Researcher: How does a small protein cover a greasy patch of methionine, leucine and isoleucine while accommodating the charged residues around it? That is the problem posed by this site on a Crp-like helix-turn-helix domain protein from Pseudomonadota.

The target sequence is: MPVTLPVAFAHPNQHIEALAAQGVQRRYRRGTLLIQEGETGDTLYIVLQGRLRAFLSDNNGRELTLGLYGPLEYVGEMSLDGGPRSANVEAAEPSICAVVTRATLLAYIAEHPEFALELMARLIRRARLATESARSVALIDVYGRLVRLLNSMAQMPNEQGERALKERLTHQQMAQHLACSREMVSRLLKDLETGGYIAVRERWIWLLKNLPARW

The starting minibinder, 94 residues long, is: SNWIISFKKANPADFVLLMIRAVSHFLDFPKTGDKKKIVRDVLKAVRDVAKKNGVTFDEEKFVRSLRKAVDNRDGEKVLDAIFEALGFENKDDQ

A model of the two together, with the target as the first chain:
Amino acid sequence: MPVTLPVAFAHPNQHIEALAAQGVQRRYRRGTLLIQEGETGDTLYIVLQGRLRAFLSDNNGRELTLGLYGPLEYVGEMSLDGGPRSANVEAAEPSICAVVTRATLLAYIAEHPEFALELMARLIRRARLATESARSVALIDVYGRLVRLLNSMAQMPNEQGERALKERLTHQQMAQHLACSREMVSRLLKDLETGGYIAVRERWIWLLKNLPARW
Amino acid sequence: SNWIISFKKANPADFVLLMIRAVSHFLDFPKTGDKKKIVRDVLKAVRDVAKKNGVTFDEEKFVRSLRKAVDNRDGEKVLDAIFEALGFENKDDQ
């Protein structure tokens, strides 16, 4: 049974309601992935009932929720320029969405240019959230790359199970290997030293015990 | 930022698509920063939209603002630079 939208209201959602009426309604069970990050797609999803979750995953399967979207909210706009989908989107609960094509959306904008303002405001919010998310993921990714670098340089363990690195690298040289700032390297190494995982002896880094998978 | 949007001669859909292109560089988590490529790609996209829509802008000023925003990984400031270059007005309370 299709969801009936209130037509009689002069409401802030007037445009999204009109746009949803031009879409195709689809039902999604909880946990269904509507959008997979990196795929090509030209559709916008307008929630009519239920709730969607937008999220990113790292190489270790860790998720970062970017937002939850309820009735008359929408997702999927970031691939409308022909680029890949920018995030994963799943149904957080049983949901009904209006699926709207790029062509339908652009035609609507041509007839109702003030709707572009809503999209622009939303894109500004997405840029802010992406900046915050990129900082978080970049830190996690840097630590993982640091662990791999240190382990790749570690020599055979001594009688105490400790491993000296085969080379002396400055923090700047490590930063170049890791594509991050020198300050980031210094911070991570200090944290590992404070935690008892490494020590610096006569300017050599020693791995004292297995490095944690995450910091 | 709160923008007062004033479309001079430009097609609103072109601006939305341009903004999507610019923001997409900041949504790819594993891609940490060929910053020169981002600047080049965004500048080209702005030039194309400006040309298509008969708009001129101060490219030198735009590139300075864009580089600063990209260096700081500040996607919102990238959009601010685009709005300023293409003649959109920003509220004084920004």

Modeller: Every structure and binding outcome here comes from computation rather than experiment. Each mutant is built on the best binder so far, the incumbent, and compared with it.

Researcher: In the binder's first helix, V23 rests against target M78. Any binding penalty from V to F at position 23?

Modeller: Yes, a predicted penalty. The mutant has no reliable bound pose, so I can only infer that an aromatic ring is too bulky for the space valine occupies.

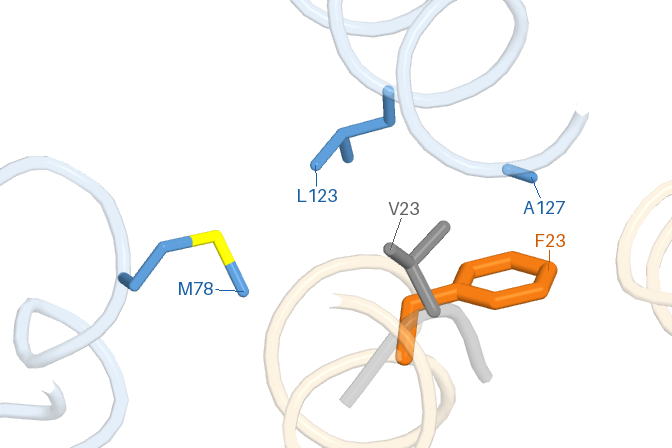
V to F at binder position 23, with the old side chain gray, the new one orange, and target M78, L123 and A127 blue. In every panel, a dashed line is a polar contact in that particular model; the text counts only contacts that most of the models share.

Researcher: Binder I20 touches target M78, D81 and L123. Suppose I to R at position 20 were present. Would this be a poorer binder?

Modeller: Yes, a far poorer one in the prediction, with no trustworthy placement on the target. Despite the nearby aspartate, arginine probably forces a charge into a largely nonpolar spot.

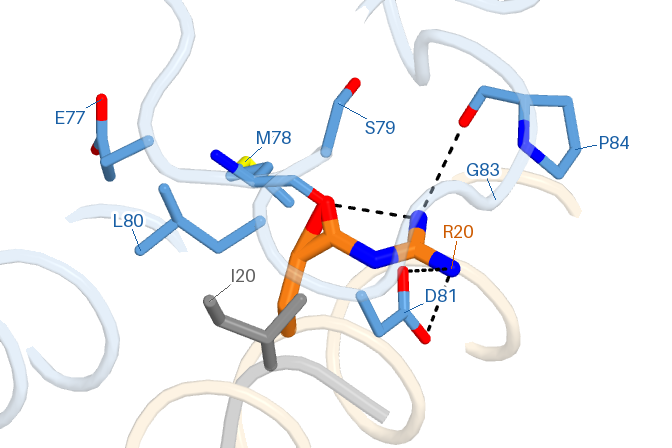
I to R at position 20, with target M78, L80 and D81.

Researcher: Binder L27 lies against target M78 and A130. Is L to E at position 27 predicted to improve on the incumbent?

Modeller: Yes, an improvement, and it is carried forward. Glutamate forms a salt bridge with target R126, while binder V23 gains contact with that arginine and binder F26 and P30 reach target A134. The charge pair may help seat this end of the helix.

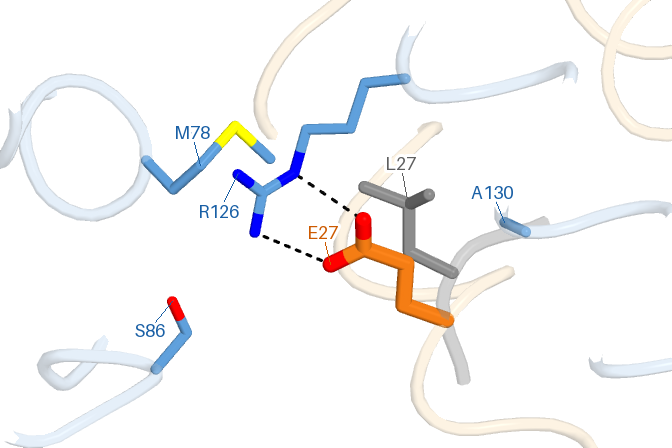
L to E at position 27, with target M78, R126 and A130.

Researcher: Binder S24 only grazes target M78. Say whether S to R at position 24 hurts or helps binding.

Modeller: It is predicted to help, and this mutant becomes the incumbent. Arginine hydrogen-bonds to the backbone of target M78 and forms a salt bridge with target D81. Its length apparently reaches polar partners that serine cannot.

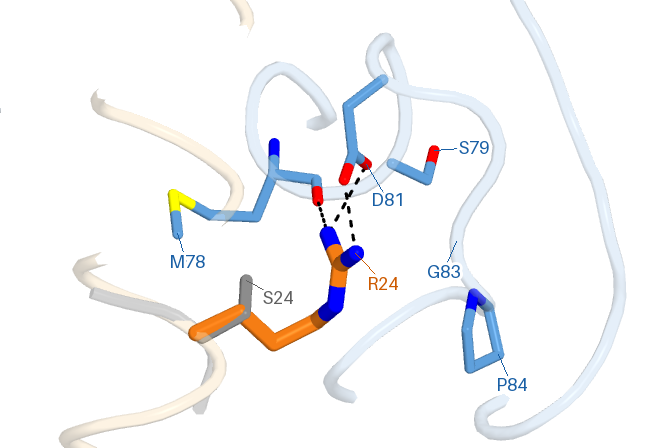
S to R at position 24, with target M78, D81 and P84.

Researcher: Binder L17 nestles against target L80 and L106. Does the mutant with L to S at position 17 bind more tightly than the incumbent?

Modeller: No, predicted binding is far weaker. Serine merely brushes target L80 and D81, and binder R21 loses its salt bridge and hydrogen bond to D81. Binder I20 picks up target L80, but leucine's hydrophobic bulk seems necessary to support the neighbouring polar contacts.

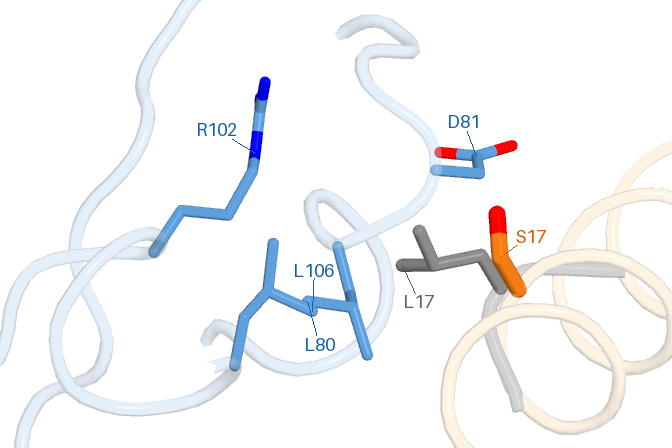
L to S at position 17, with target L80, D81 and L106.

Researcher: Binder P12, early in the first helix, skims target I109, P113 and A116. Any penalty from P to M at position 12?

Modeller: Yes, a computed penalty, even though methionine settles against target A116 and M120. The contacts don't explain it; perhaps proline's rigidity helps shape the start of the helix.

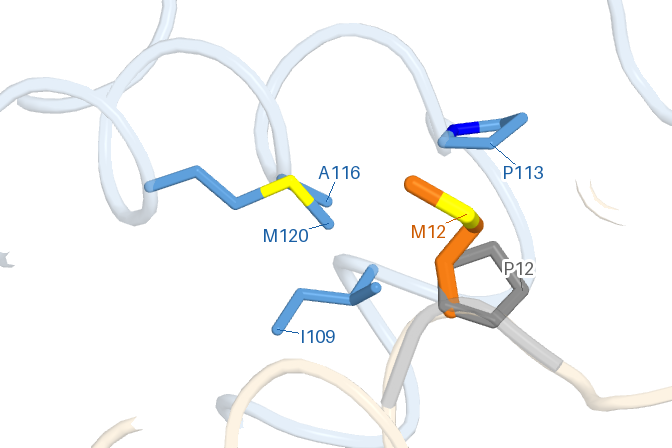
P to M at position 12, with target I109, P113, A116 and M120.

Researcher: Binder F26 covers target A130, T131 and A134. Suppose it changes, F to H at position 26. Is the binder poorer?

Modeller: Yes, far poorer as modelled. Histidine hydrogen-bonds to target T131, as does the backbone of binder R73, but binder P30 loses target A134 and V137. Those bonds probably cannot replace a hydrophobic ring on this alanine-rich surface.

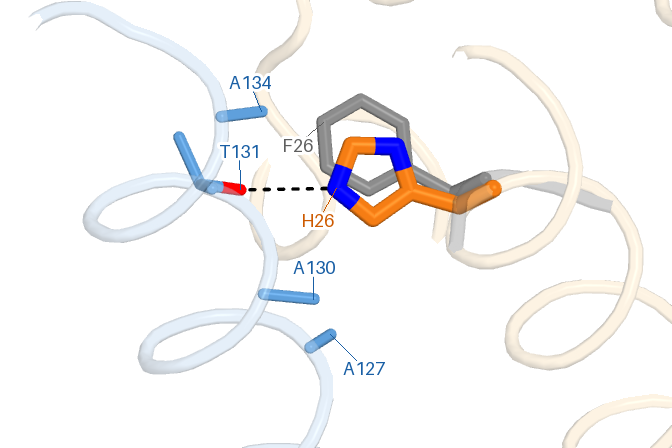
F to H at position 26, with target A130, T131 and A134.

Researcher: Binder E27 pairs with target R126. Would you expect E to S at position 27 to improve on the incumbent?

Modeller: No, it is a predicted step backward, so glutamate stays. Serine hardly reaches target A130, and the salt bridge is gone. With leucine and serine each behind glutamate, the negative charge is likely what matters.

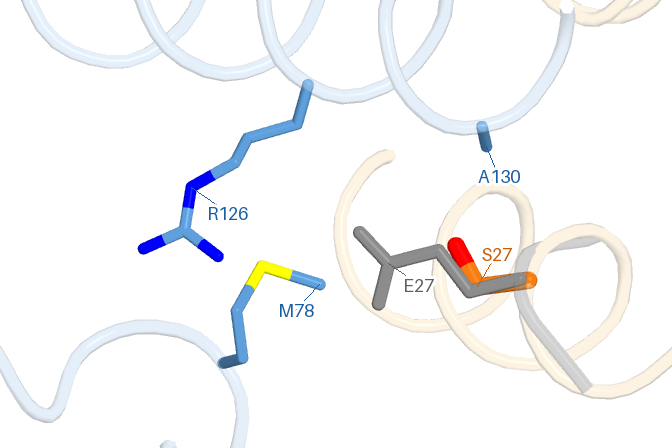
E to S at position 27, with target M78, R126 and A130.

Researcher: In the binder's fourth helix, E76 leans on target I124 and R128 and forms a salt bridge with the latter. Does E to D at position 76 hurt or help?

Modeller: It hurts predicted binding badly. Aspartate keeps the salt bridge but loses the packing, and binder F26 and P30 lose target A134 and V137, respectively. Charge alone seems insufficient: glutamate's extra methylene probably supplies reach and nonpolar contact.

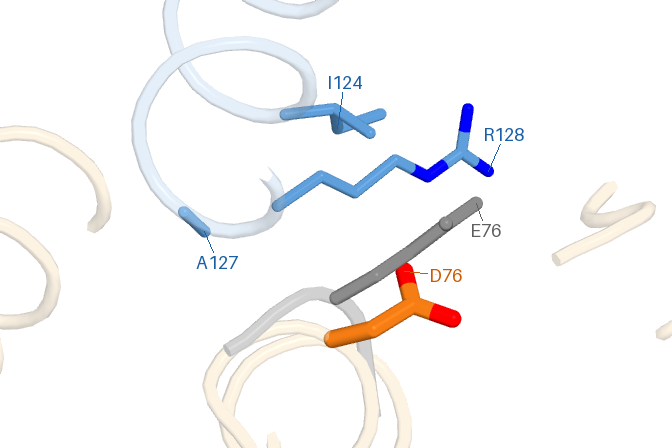
E to D at position 76, with target I124, A127 and R128.

Researcher: Back to binder F26, over target A130, T131 and A134. Does F to E at position 26 give tighter binding?

Modeller: No, binding is expected to be much weaker, and no dependable pose emerges. Together with histidine, this suggests that the patch tolerates polar replacements poorly.

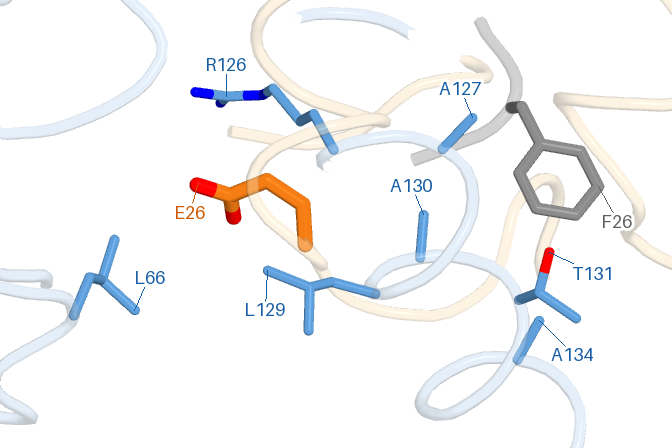
F to E at position 26, laid onto the incumbent's pose, with target A130, T131 and A134.

Researcher: Binder M19, in the first helix, contacts target M120 and L123. Any binding penalty from M to I at position 19?

Modeller: Yes, the prediction shows a penalty. Isoleucine retains target L123 but loses M120. Although still hydrophobic, the shorter, branched side chain presumably cannot span the same surface.

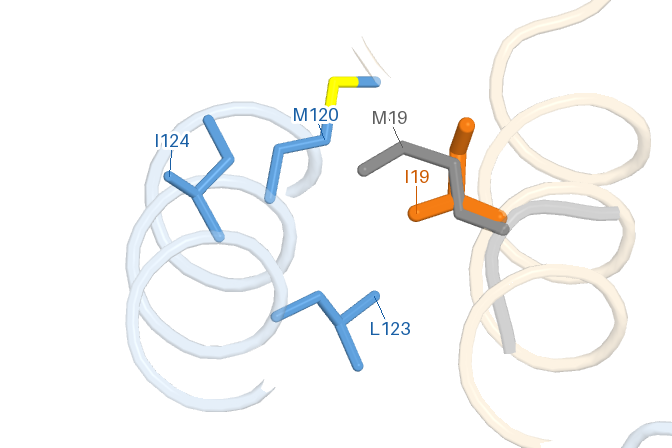
M to I at position 19, with target M120, L123 and I124.

Researcher: One helical turn earlier, binder F15 also touches target M120. Suppose F to L at position 15 were present. Would the binder be poorer?

Modeller: No, a better one by prediction, and it takes over as incumbent. Leucine still touches target M120, while binder F7 gains target P113 and binder R73 hydrogen-bonds to the backbone of target A134. A smaller hydrophobic residue may let the whole binder settle more comfortably.

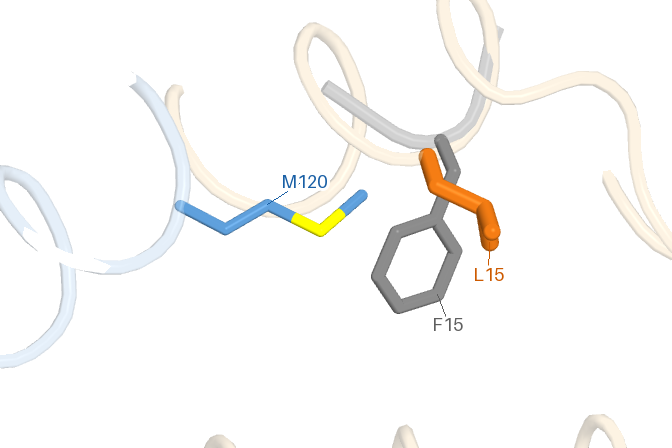
F to L at position 15, with target M120.

Researcher: Binder V23 now sits against target M78 and R126. Is V to W at position 23 predicted to be an improvement?

Modeller: No, a large predicted step backward. Tryptophan touches target M78, A127 and A130, but binder M19 loses target L123, binder F26 loses target A130, and binder R21 loses its salt bridge. As with phenylalanine here, excess bulk is the likely cause.

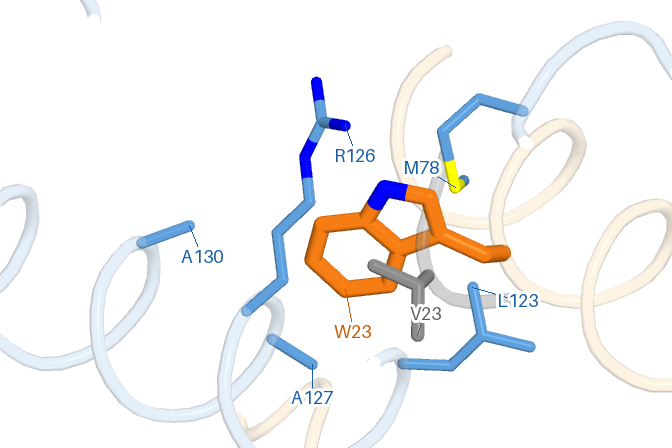
V to W at position 23, with target M78, R126, A127 and A130.

Researcher: Binder M19 still spans target M120 and L123. Say whether M to F at position 19 hurts or helps.

Modeller: It greatly hurts computed binding. The ring keeps those partners and adds target I124, yet binder F26 and P30 come away from target A134, and P30 from target V137. Given the isoleucine result, methionine's flexible, unbranched shape probably fits best; a rigid ring may shift the helix.

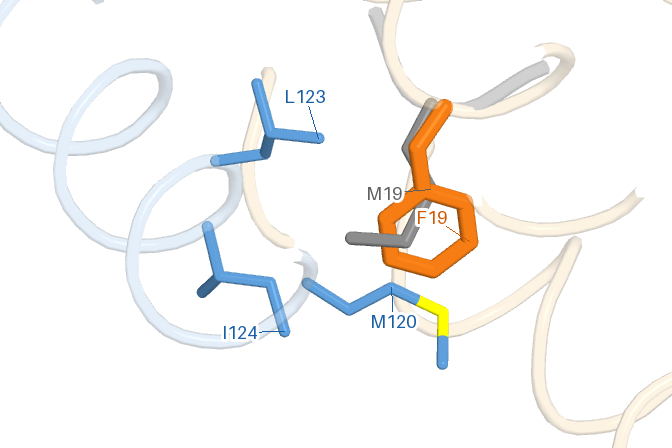
M to F at position 19, with target M120, L123 and I124.

Researcher: Binder S6 lies in a loop and has no lasting contact with the target. Does the mutant with S to D at position 6 bind more tightly?

Modeller: Yes, it is predicted to bind more tightly, and the mutation is kept. Aspartate makes no consistent target contact either, so the contacts leave this gain unexplained.

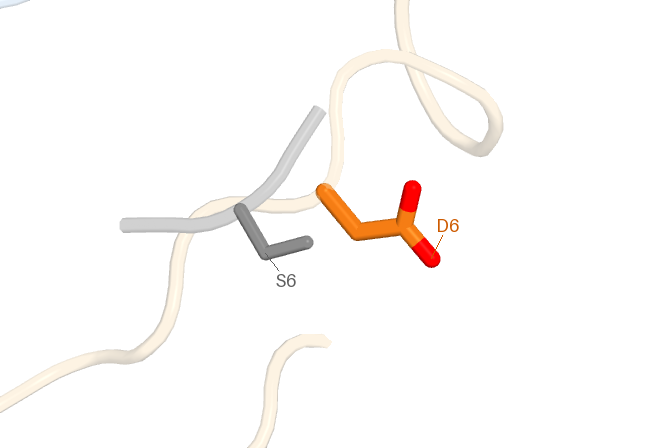
S to D at position 6, with no target residue close enough to draw.

Researcher: Binder R21 lies against target D81, forming a salt bridge with its side chain and a hydrogen bond to its backbone. Any penalty from R to K at position 21?

Modeller: None predicted, and no bonus either, so the incumbent keeps arginine. Lysine touches target D81 without those bonds. They may be dispensable because binder R24 also pairs with that aspartate.

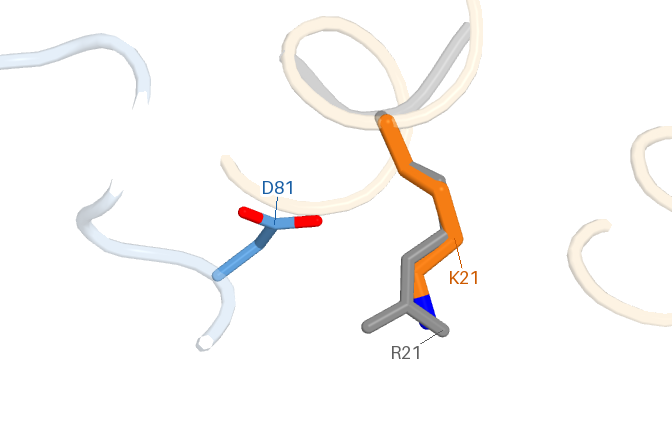
R to K at position 21, with target D81.

Researcher: Binder R73, in a loop, touches target A134, R135 and A138. It hydrogen-bonds to the A134 backbone, and its own backbone bonds to R135. Suppose we have R to H at position 73. Is the binder poorer?

Modeller: No, it is modelled as about equally good, and arginine stays. Histidine keeps the backbone bond to target R135 and rests on A134 and A138, though binder F26 and P30 lose some packing. The backbone may matter more here than the side chain.

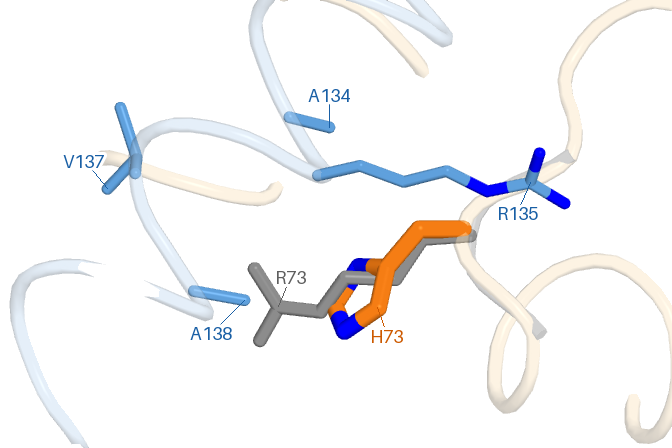
R to H at position 73, with target A134, R135 and A138.

Researcher: Which design comes out best overall?

Modeller: The one combining S to D at position 6, F to L at position 15, S to R at position 24 and L to E at position 27. Its predicted binding is far better than that of the start, and its interface is modelled with confidence.

Its sequence is: SNWIIDFKKANPADLVLLMIRAVRHFEDFPKTGDKKKIVRDVLKAVRDVAKKNGVTFDEEKFVRSLRKAVDNRDGEKVLDAIFEALGFENKDDQ

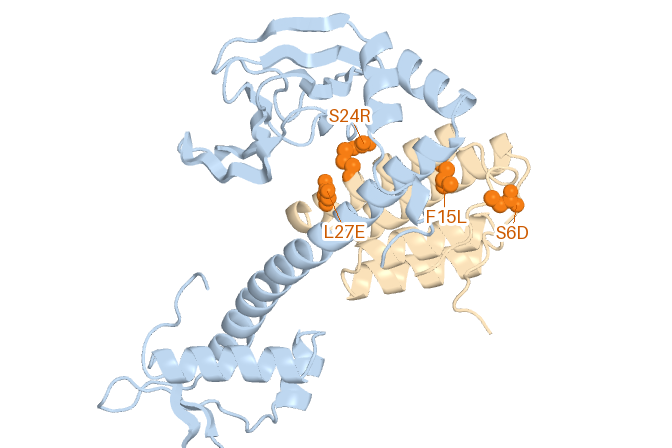
The whole final complex, with the target pale blue, the binder pale orange, and side chains that differ from the start as orange spheres.

Researcher: What does this target want from a binder?

Modeller: The predictions favor a closely fitted hydrophobic face on the binder's first helix: leucine at 15 and flexible methionine at 19 against target M120, leucine at 17 against target L80 and L106, isoleucine at 20 and small valine at 23 against target M78, and phenylalanine at 26 over target A130 and A134. Around that face, they favor long charged side chains, with binder R24 meeting target D81, binder E27 meeting target R126, and binder E76 meeting target R128. Proline at 12 and aspartate at 6 are preferred for less clear reasons, while 21 tolerates lysine and 73 histidine.

They argue against aromatic bulk at binder positions 19 and 23, isoleucine at 19, polar replacements at 17, 20 and 26, and shorter side chains in place of the glutamates at 27 and 76. A new local contact seems to be worth little if it unseats the rest of the interface.